Target, an antitoxin from Bifidobacterium: MSGTIHADRRYRDETNLLRLVEHLEHAFADASQVDSADALESDRRLFNSVAMEMLQAQESARRLSDEFLSSAPALPWKELRGLRNIIVHQYDEIESHALYESATANVKSLLEQLRPYVATIEDE

Starting nanobody, numbered sequentially along the chain: EVQLVESGGGLVQAGDSLRLSCTASGRTSSNYPVAWFRQAPGKEREFVSVIMRSRGFTDYADSVRGRFSISADSAKNTVYLQMNSLKPEDTAVYYCAVGRIGRLLGYLYPDEYAHWGQGTQVTVSS

Computed backbone of the complex, before any changes:
């Protein structure tokens, strides 16, 4: 049924949004344990954790439907879905300064913008 | 039910230090953020600091960064706010709060916190 297909898409979009937020929170918390991109690069475990969480956040954002993206046009979807291009350089190398800035200041701002959308899901 | 009791407030001089304590009398989880907020007369309640032990995460408002330090003693179910180099503008009622959900989403905002203490007055004279 058409209504069932739309309900399934909404459920998948809500699931992917919650996963997106979770990965962003993990990346932000881990990156915030150090004071600089150089300090992050020097801590291999933190660097790898932040990188993986940011890439998983990007994947969760890519799985959101076009219908959901259209319902939230104020959010920076282009930047979020393009996060891999910001972080990963030639030869699939991760640039530590881009990763650190993305995971700290940018994610903090994005989480603030995502809050009302997540609140709607949790109220249901 | 979680009940929170703040202590350690008082009247001090500018430049002095104080240590606030927030003791929980119910079950709490290291997965929930615990924050300090403050409210000066005629102002809105504002974020001061947060700790989430399961993530090793702390944060501070810019106005207190470098002067205040948040920590926890899980054996005592207590969160501390060490306030150094106090200024008259730090004068406020200080509240501790426990997050509504076990996530960092919205940790800066009072409406994301479900349990609040009664508050402790901090007054800093010049």
């Amino acid at each position: 049924m058409s209504g069932t297909i739309h309900a399934d898409r909404r459920y998948r979009d809500e699931t992917n949004l919650l996963r997106l937020v979770e990965h962003l929170e993990h990346a932000f918390a881990d990156a915030s344990q150090v004071d600089s991109a150089d300090a992050l690069e020097s801590d291999r475990r933190l660097f790898n954790s932040v990188a993986m969480e940011m890439l998983q956040a990007q994947e969760s954002a890519r799985r959101l439907s076009d219908e959901f993206l259209s319902s939230a046009p104020a959010l920076p979807w282009k930047e979020l879905r393009g996060l891999r291009n910001i972080i990963v350089h030639q030869y699939d190398e991760i640039e530590s300064h881009a990763l650190y800035e993305s995971a700290t200041a940018n994610v903090k701002s994005l989480l603030e913008q995502l809050r009302p959308y997540v609140a709607t899901i949790e109220d249901e | 039910e979680v009940q929170l009791v703040e202590s350690g407030g008082g009247l001090v001089q500018a430049g002095d230090s104080l240590r606030l304590s927030c003791t929980a009398s119910g079950r709490t989880s290291s997965n929930y953020p615990v924050a300090w907020f403050r409210q000066a007369p005629g102002k809105e309640r504002e974020f001061v600091s947060v700790i989430m032990r399961s993530r090793g995460f702390t944060d501070y408002a810019d106005s207190v960064r470098g002067r205040f330090s948040i920590s926890a003693d899980s054996a005592k179910n207590t969160v501390y706010l060490q306030m150094n180099s106090l200024k008259p503008e730090d004068t406020a009622v200080y509240y501790c709060a426990v997050g509504r959900i076990g996530r960092l989403l919205g940790y800066l905002y009072p409406d994301e916190y479900a349990h609040w203490g009664q508050g402790t007055q901090v007054t800093v004279s010049s």

All structures and changes in binding described here are computed, and none has been measured in the lab.

## Round 1: R55Y, L105Y, E112Q

The binder's Arg55 hydrogen-bonds to target His26, Leu105 rests against target Val21, Leu111, Arg115 and Val118, and binder Glu112 forms a salt bridge with that same Arg115. What do R55Y, L105Y and E112Q do together?

Prediction: Computed binding goes down sharply, and the nanobody cannot be placed reliably. Tyrosine may be too bulky at 105, and glutamine gives up a charge pair, but neither effect is isolated. The starting sequence remains the working design.

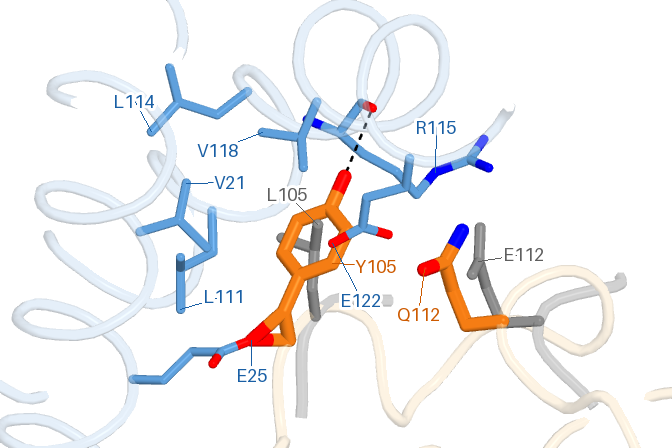
L105Y and E112Q near target Val21, Leu111, Arg115 and Val118, with old side chains in gray, new ones in orange and target residues in blue. The close-ups each come from a single predicted structure, whose polar contacts are dashed; some don't hold up in repeat predictions, and the text doesn't count them.

## Round 2: Y32R, R55Y

Tyr32 in CDR1 makes no lasting contact, while Arg55 in CDR2 reaches target His26 and Gln33. How does Y32R fare alongside R55Y?

Prediction: The pair scores far below the working design, with no dependable bound structure. The contacts do not reveal which substitution is responsible.

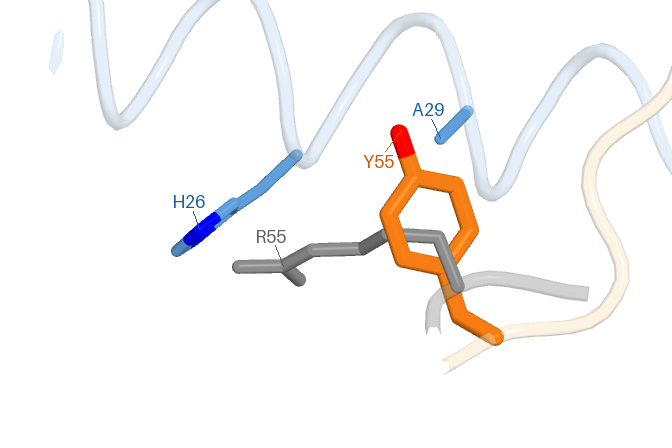
R55Y laid onto the earlier design's pose, beside target His26 and Ala29.

## Round 3: G56F, L105N, L108T

On the binder, Gly56 grazes target Gln33, Leu105 covers the patch around target Val21, and Leu108 brushes target Lys108 and Glu112. What follows from G56F, L105N and L108T?

Prediction: Predicted affinity is much lower, and the binding arrangement is unresolved. Polar asparagine probably suits the largely hydrophobic patch poorly, though the other substitutions may contribute.

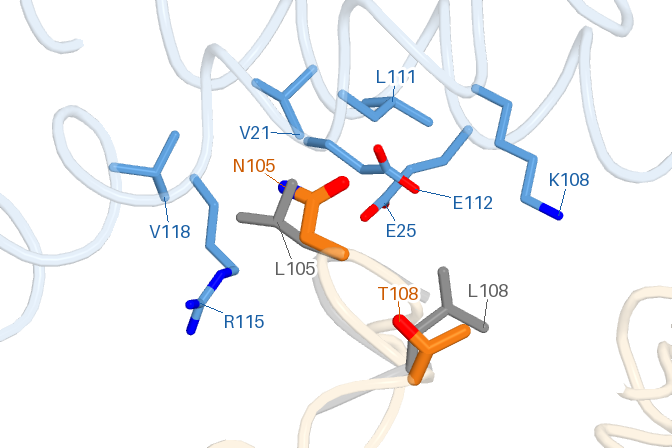
L105N and L108T laid onto the earlier design's pose, near target Val21, Lys108, Leu111 and Glu112.

## Round 4: R103Y

Arg103 in CDR3 forms a salt bridge with target Glu122. What happens when R103Y puts an aromatic ring there?

Prediction: This substitution alone sends computed binding far down, leaving no trustworthy contacts to inspect. Neutral tyrosine cannot replace the salt bridge, which suggests that the positive charge matters.

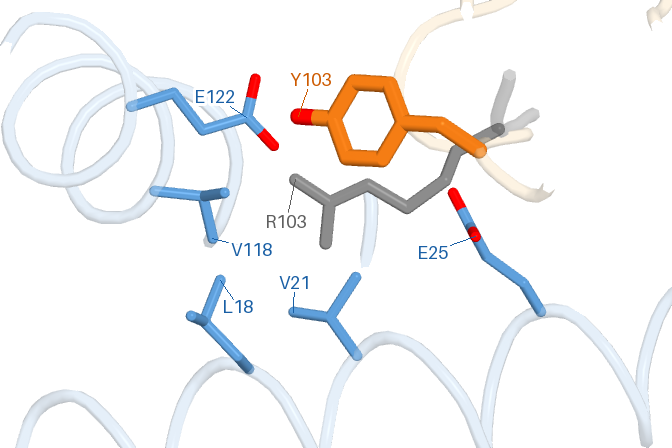
R103Y with target Leu18, Val21, Glu25, Val118 and Glu122.

## Round 5: L108E

Leu108 in CDR3 only skims target Lys108 and Glu112. How does L108E fare beside these opposite charges?

Prediction: Predicted affinity is higher, and L108E joins the working design. The new glutamate forms a salt bridge with target Lys108, which apparently outweighs repulsion from nearby target Glu112.

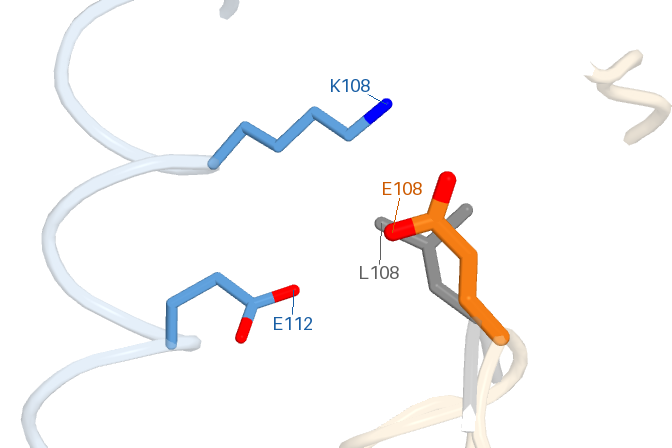
L108E beside target Lys108 and Glu112.

## Round 6: R55N, Y109K

In the updated working design, Arg55 pairs with target Asp30 as well as touching His26 and Gln33. Binder Tyr109 hydrogen-bonds to target Glu112 and leans on Arg115. What is the effect of R55N with Y109K?

Prediction: The variant scores far below the working design, and its placement is uncertain. Lysine removes the ring and may be repelled by target Arg115, but its effect cannot be separated from that of R55N.

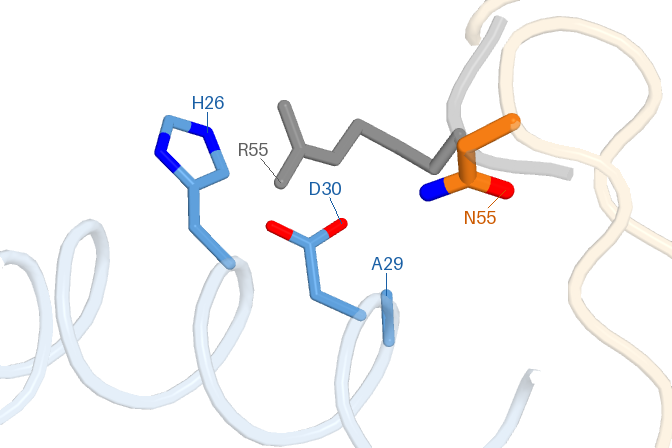
R55N with target His26, Ala29 and Asp30.

## Round 7: E108D, Y109R, D111S

In CDR3, Glu108 pairs with target Lys108, while Tyr109 lies against target Arg115 and Asp111 forms a salt bridge with it. Where do E108D, Y109R and D111S lead?

Prediction: Computed binding goes down steeply, and no reliable complex emerges. Adding a positive charge and removing a negative one near target Arg115 is a plausible cause. The shorter acid at 108 may also reach its partner less easily.

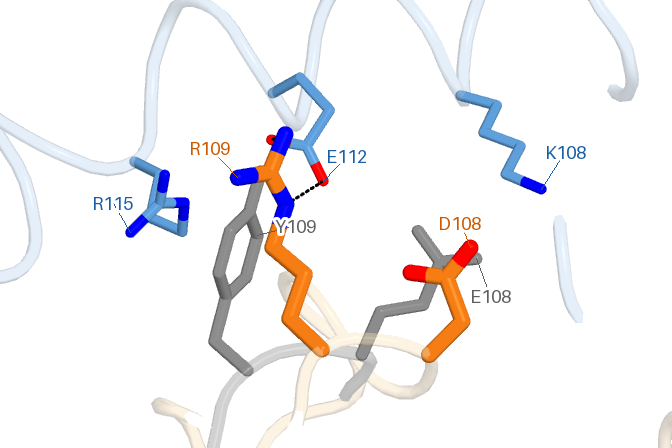
Y109R and E108D near target Lys108, Glu112 and Arg115.

## Round 8: R55S, L105F

Binder Arg55 reaches target His26, Asp30 and Gln33, and binder Leu105 nestles among target Val21, Leu111 and Val118. What if R55S shrinks the first while L105F enlarges the second?

Prediction: Predicted affinity is far lower, with no clear docking position. Serine may be too small to cover His26, or the rigid phenylalanine ring may crowd the patch.

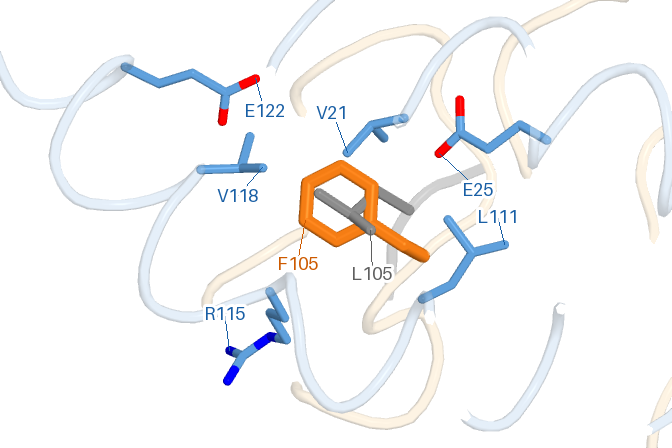
L105F among target Val21, Glu25, Leu111, Arg115 and Val118.

## Round 9: G56E, F57H, Y109V

Binder Gly56 lies at the edge of target Gln33, Phe57 covers target Phe28, Ala29 and Ser32, and Tyr109 meets target Glu112 and Arg115. How does the design respond to G56E, F57H and Y109V?

Prediction: It scores far below the working design, and the new contacts cannot be read with confidence. Both aromatic side chains give way to smaller ones, so lost packing is a reasonable guess.

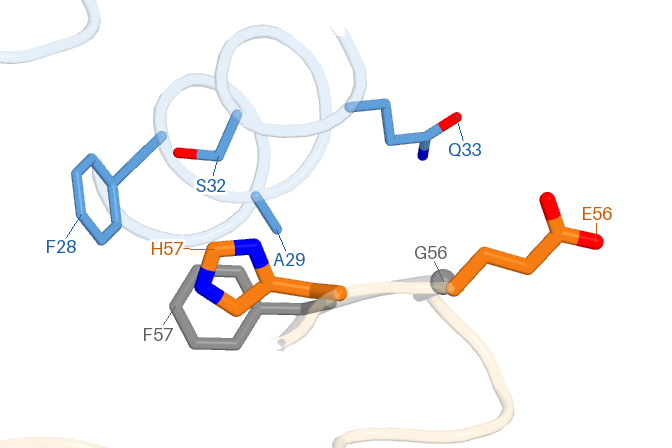
F57H and G56E laid onto the earlier design's pose, with target Phe28, Ala29, Ser32 and Gln33.

## Round 10: D59V, Y107L

Asp59 in CDR2 forms a salt bridge with target Lys108, and Tyr107 in CDR3 sits against target Phe28. What comes of making both aliphatic with D59V and Y107L?

Prediction: Computed binding goes down a long way, without a settled bound structure. Losing the charge pair, the contact between rings, or both could account for it.

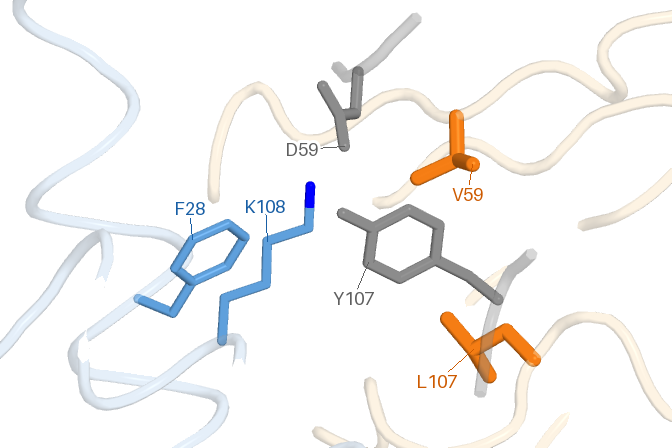
Y107L and D59V with target Phe28 and Lys108.

## Round 11: L104I

Leu104 in CDR3 lies against target Glu25 and makes a backbone hydrogen bond to it. Does L104I, which moves the side chain's branch point, make a difference?

Prediction: Predicted affinity is about the same, and the working design keeps leucine. Isoleucine still touches Glu25 but loses the hydrogen bond. Binder Tyr107 gains one to target Lys108, perhaps compensating.

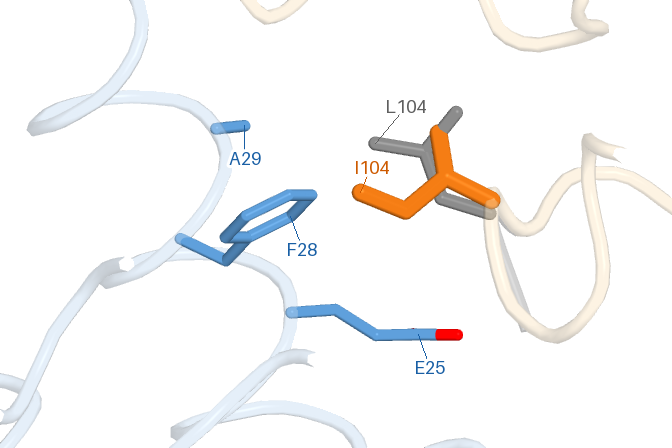
L104I beside target Glu25, Phe28 and Ala29.

## Round 12: L104F

With Leu104 still resting on target Glu25, what does L104F do?

Prediction: The variant scores far below the working design and finds no convincing position on the target. Since isoleucine is tolerated, the ring's size or shape is the likely problem.

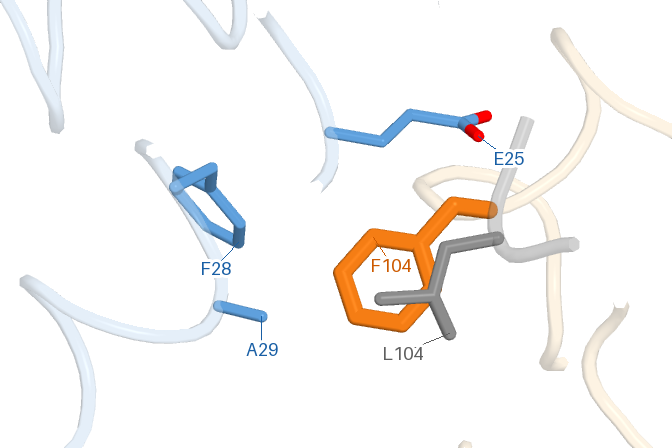
L104F beside target Glu25, Phe28 and Ala29.

## Round 13: R55E

Binder Arg55 lies along target His26, hydrogen-bonds to its backbone and pairs with target Asp30. What happens when R55E reverses the charge?

Prediction: Computed binding goes down. Glu55 makes only glancing contact with target His26, Ala29 and Gln33. Lost interactions and repulsion from Asp30 probably both contribute.

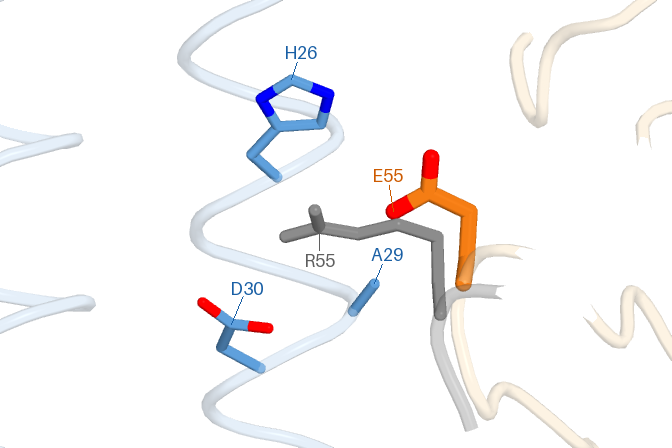
R55E with target His26, Ala29 and Asp30.

## Round 14: R55Y, L105I

The working design still has Arg55 against target His26 and Asp30, and Leu105 against target Val21, Leu111, Arg115 and Val118. How do R55Y and L105I fare together?

Prediction: Predicted affinity is higher, and both substitutions enter the working design. Tyr55 gives up arginine's polar bonds but lies against target His26 and Ala29. Ile105 keeps leucine's contacts and also reaches target Leu114, suggesting a closer fit, though neither substitution can be credited alone.

R55Y also appears in rounds 1 and 2. Those losses may therefore reflect its companion substitutions or the absence of L108E.

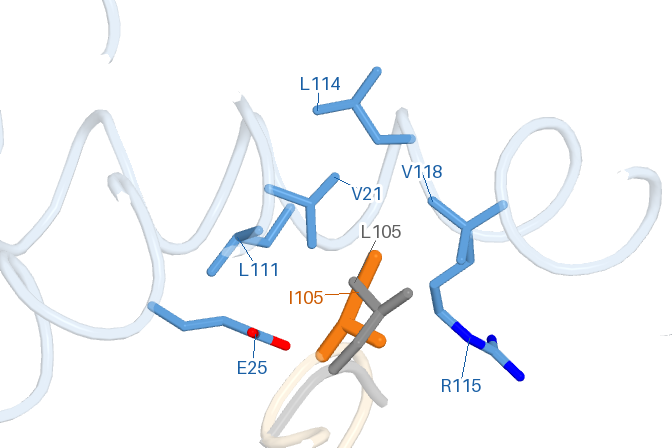
L105I among target Val21, Leu111, Leu114, Arg115 and Val118.

## Round 15: T28S, R53Q, T58R

Thr28 in CDR1 and Arg53 and Thr58 in CDR2 have no persistent contact with the target. What do T28S, R53Q and T58R change?

Prediction: The variant scores above the working design, and all three are kept. None of the new residues touches the target consistently, so their contacts do not explain the gain.

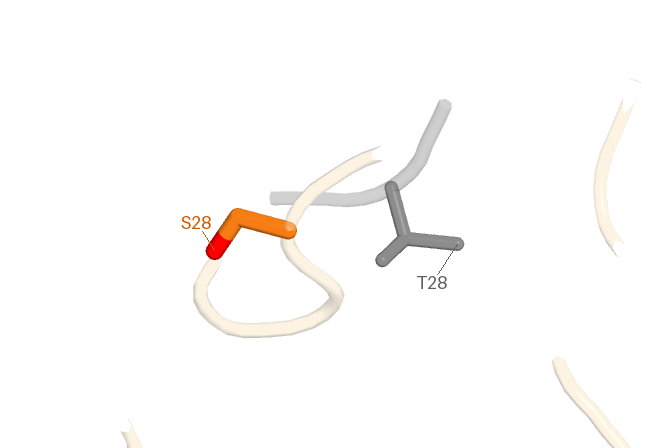
T28S, with no target residue close enough to be drawn.

## What the predictions favor

The best design carries T28S, R53Q, R55Y, T58R, L105I and L108E. Its predicted affinity is far higher than that of the starting nanobody, although confidence in the modelled interface is only moderate.

Final sequence: EVQLVESGGGLVQAGDSLRLSCTASGRSSSNYPVAWFRQAPGKEREFVSVIMQSYGFRDYADSVRGRFSISADSAKNTVYLQMNSLKPEDTAVYYCAVGRIGRLIGYEYPDEYAHWGQGTQVTVSS

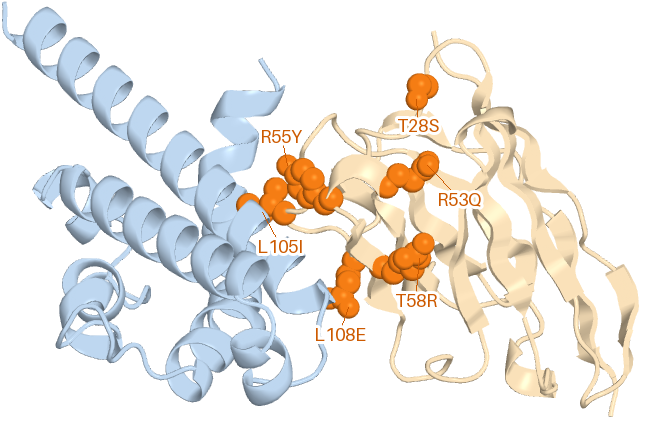
The whole final complex, with the target in pale blue, the binder in pale orange and side chains that differ from the start as orange spheres.

On this helical surface, the predictions favor medium-sized aliphatic side chains in CDR3: isoleucine at 105 for the patch of target Val21, Leu111, Leu114 and Val118, and leucine or isoleucine at 104 against target Glu25. Aromatic residues supply further packing, with Tyr55 on target His26 and Ala29, Phe57 and Tyr107 on target Phe28, and Tyr109 on target Glu112 and Arg115. Support for Ile105 and these rings comes only from contacts and combined substitutions.

The predictions also favor complementary charges. In the final model, binder Arg100 and Arg103 pair with target Glu122, and Arg103 also reaches target Glu25. Binder Asp59 and Glu108 meet target Lys108, while binder Asp111 and Glu112 meet target Arg115.

The clearest things to avoid, each tested alone, are tyrosine at 103, phenylalanine at 104 and glutamate at 55. With less certainty, the predictions also argue against aromatic or polar side chains at 105, a positive charge at 109, and removing the acids that face the target's Lys108 and Arg115.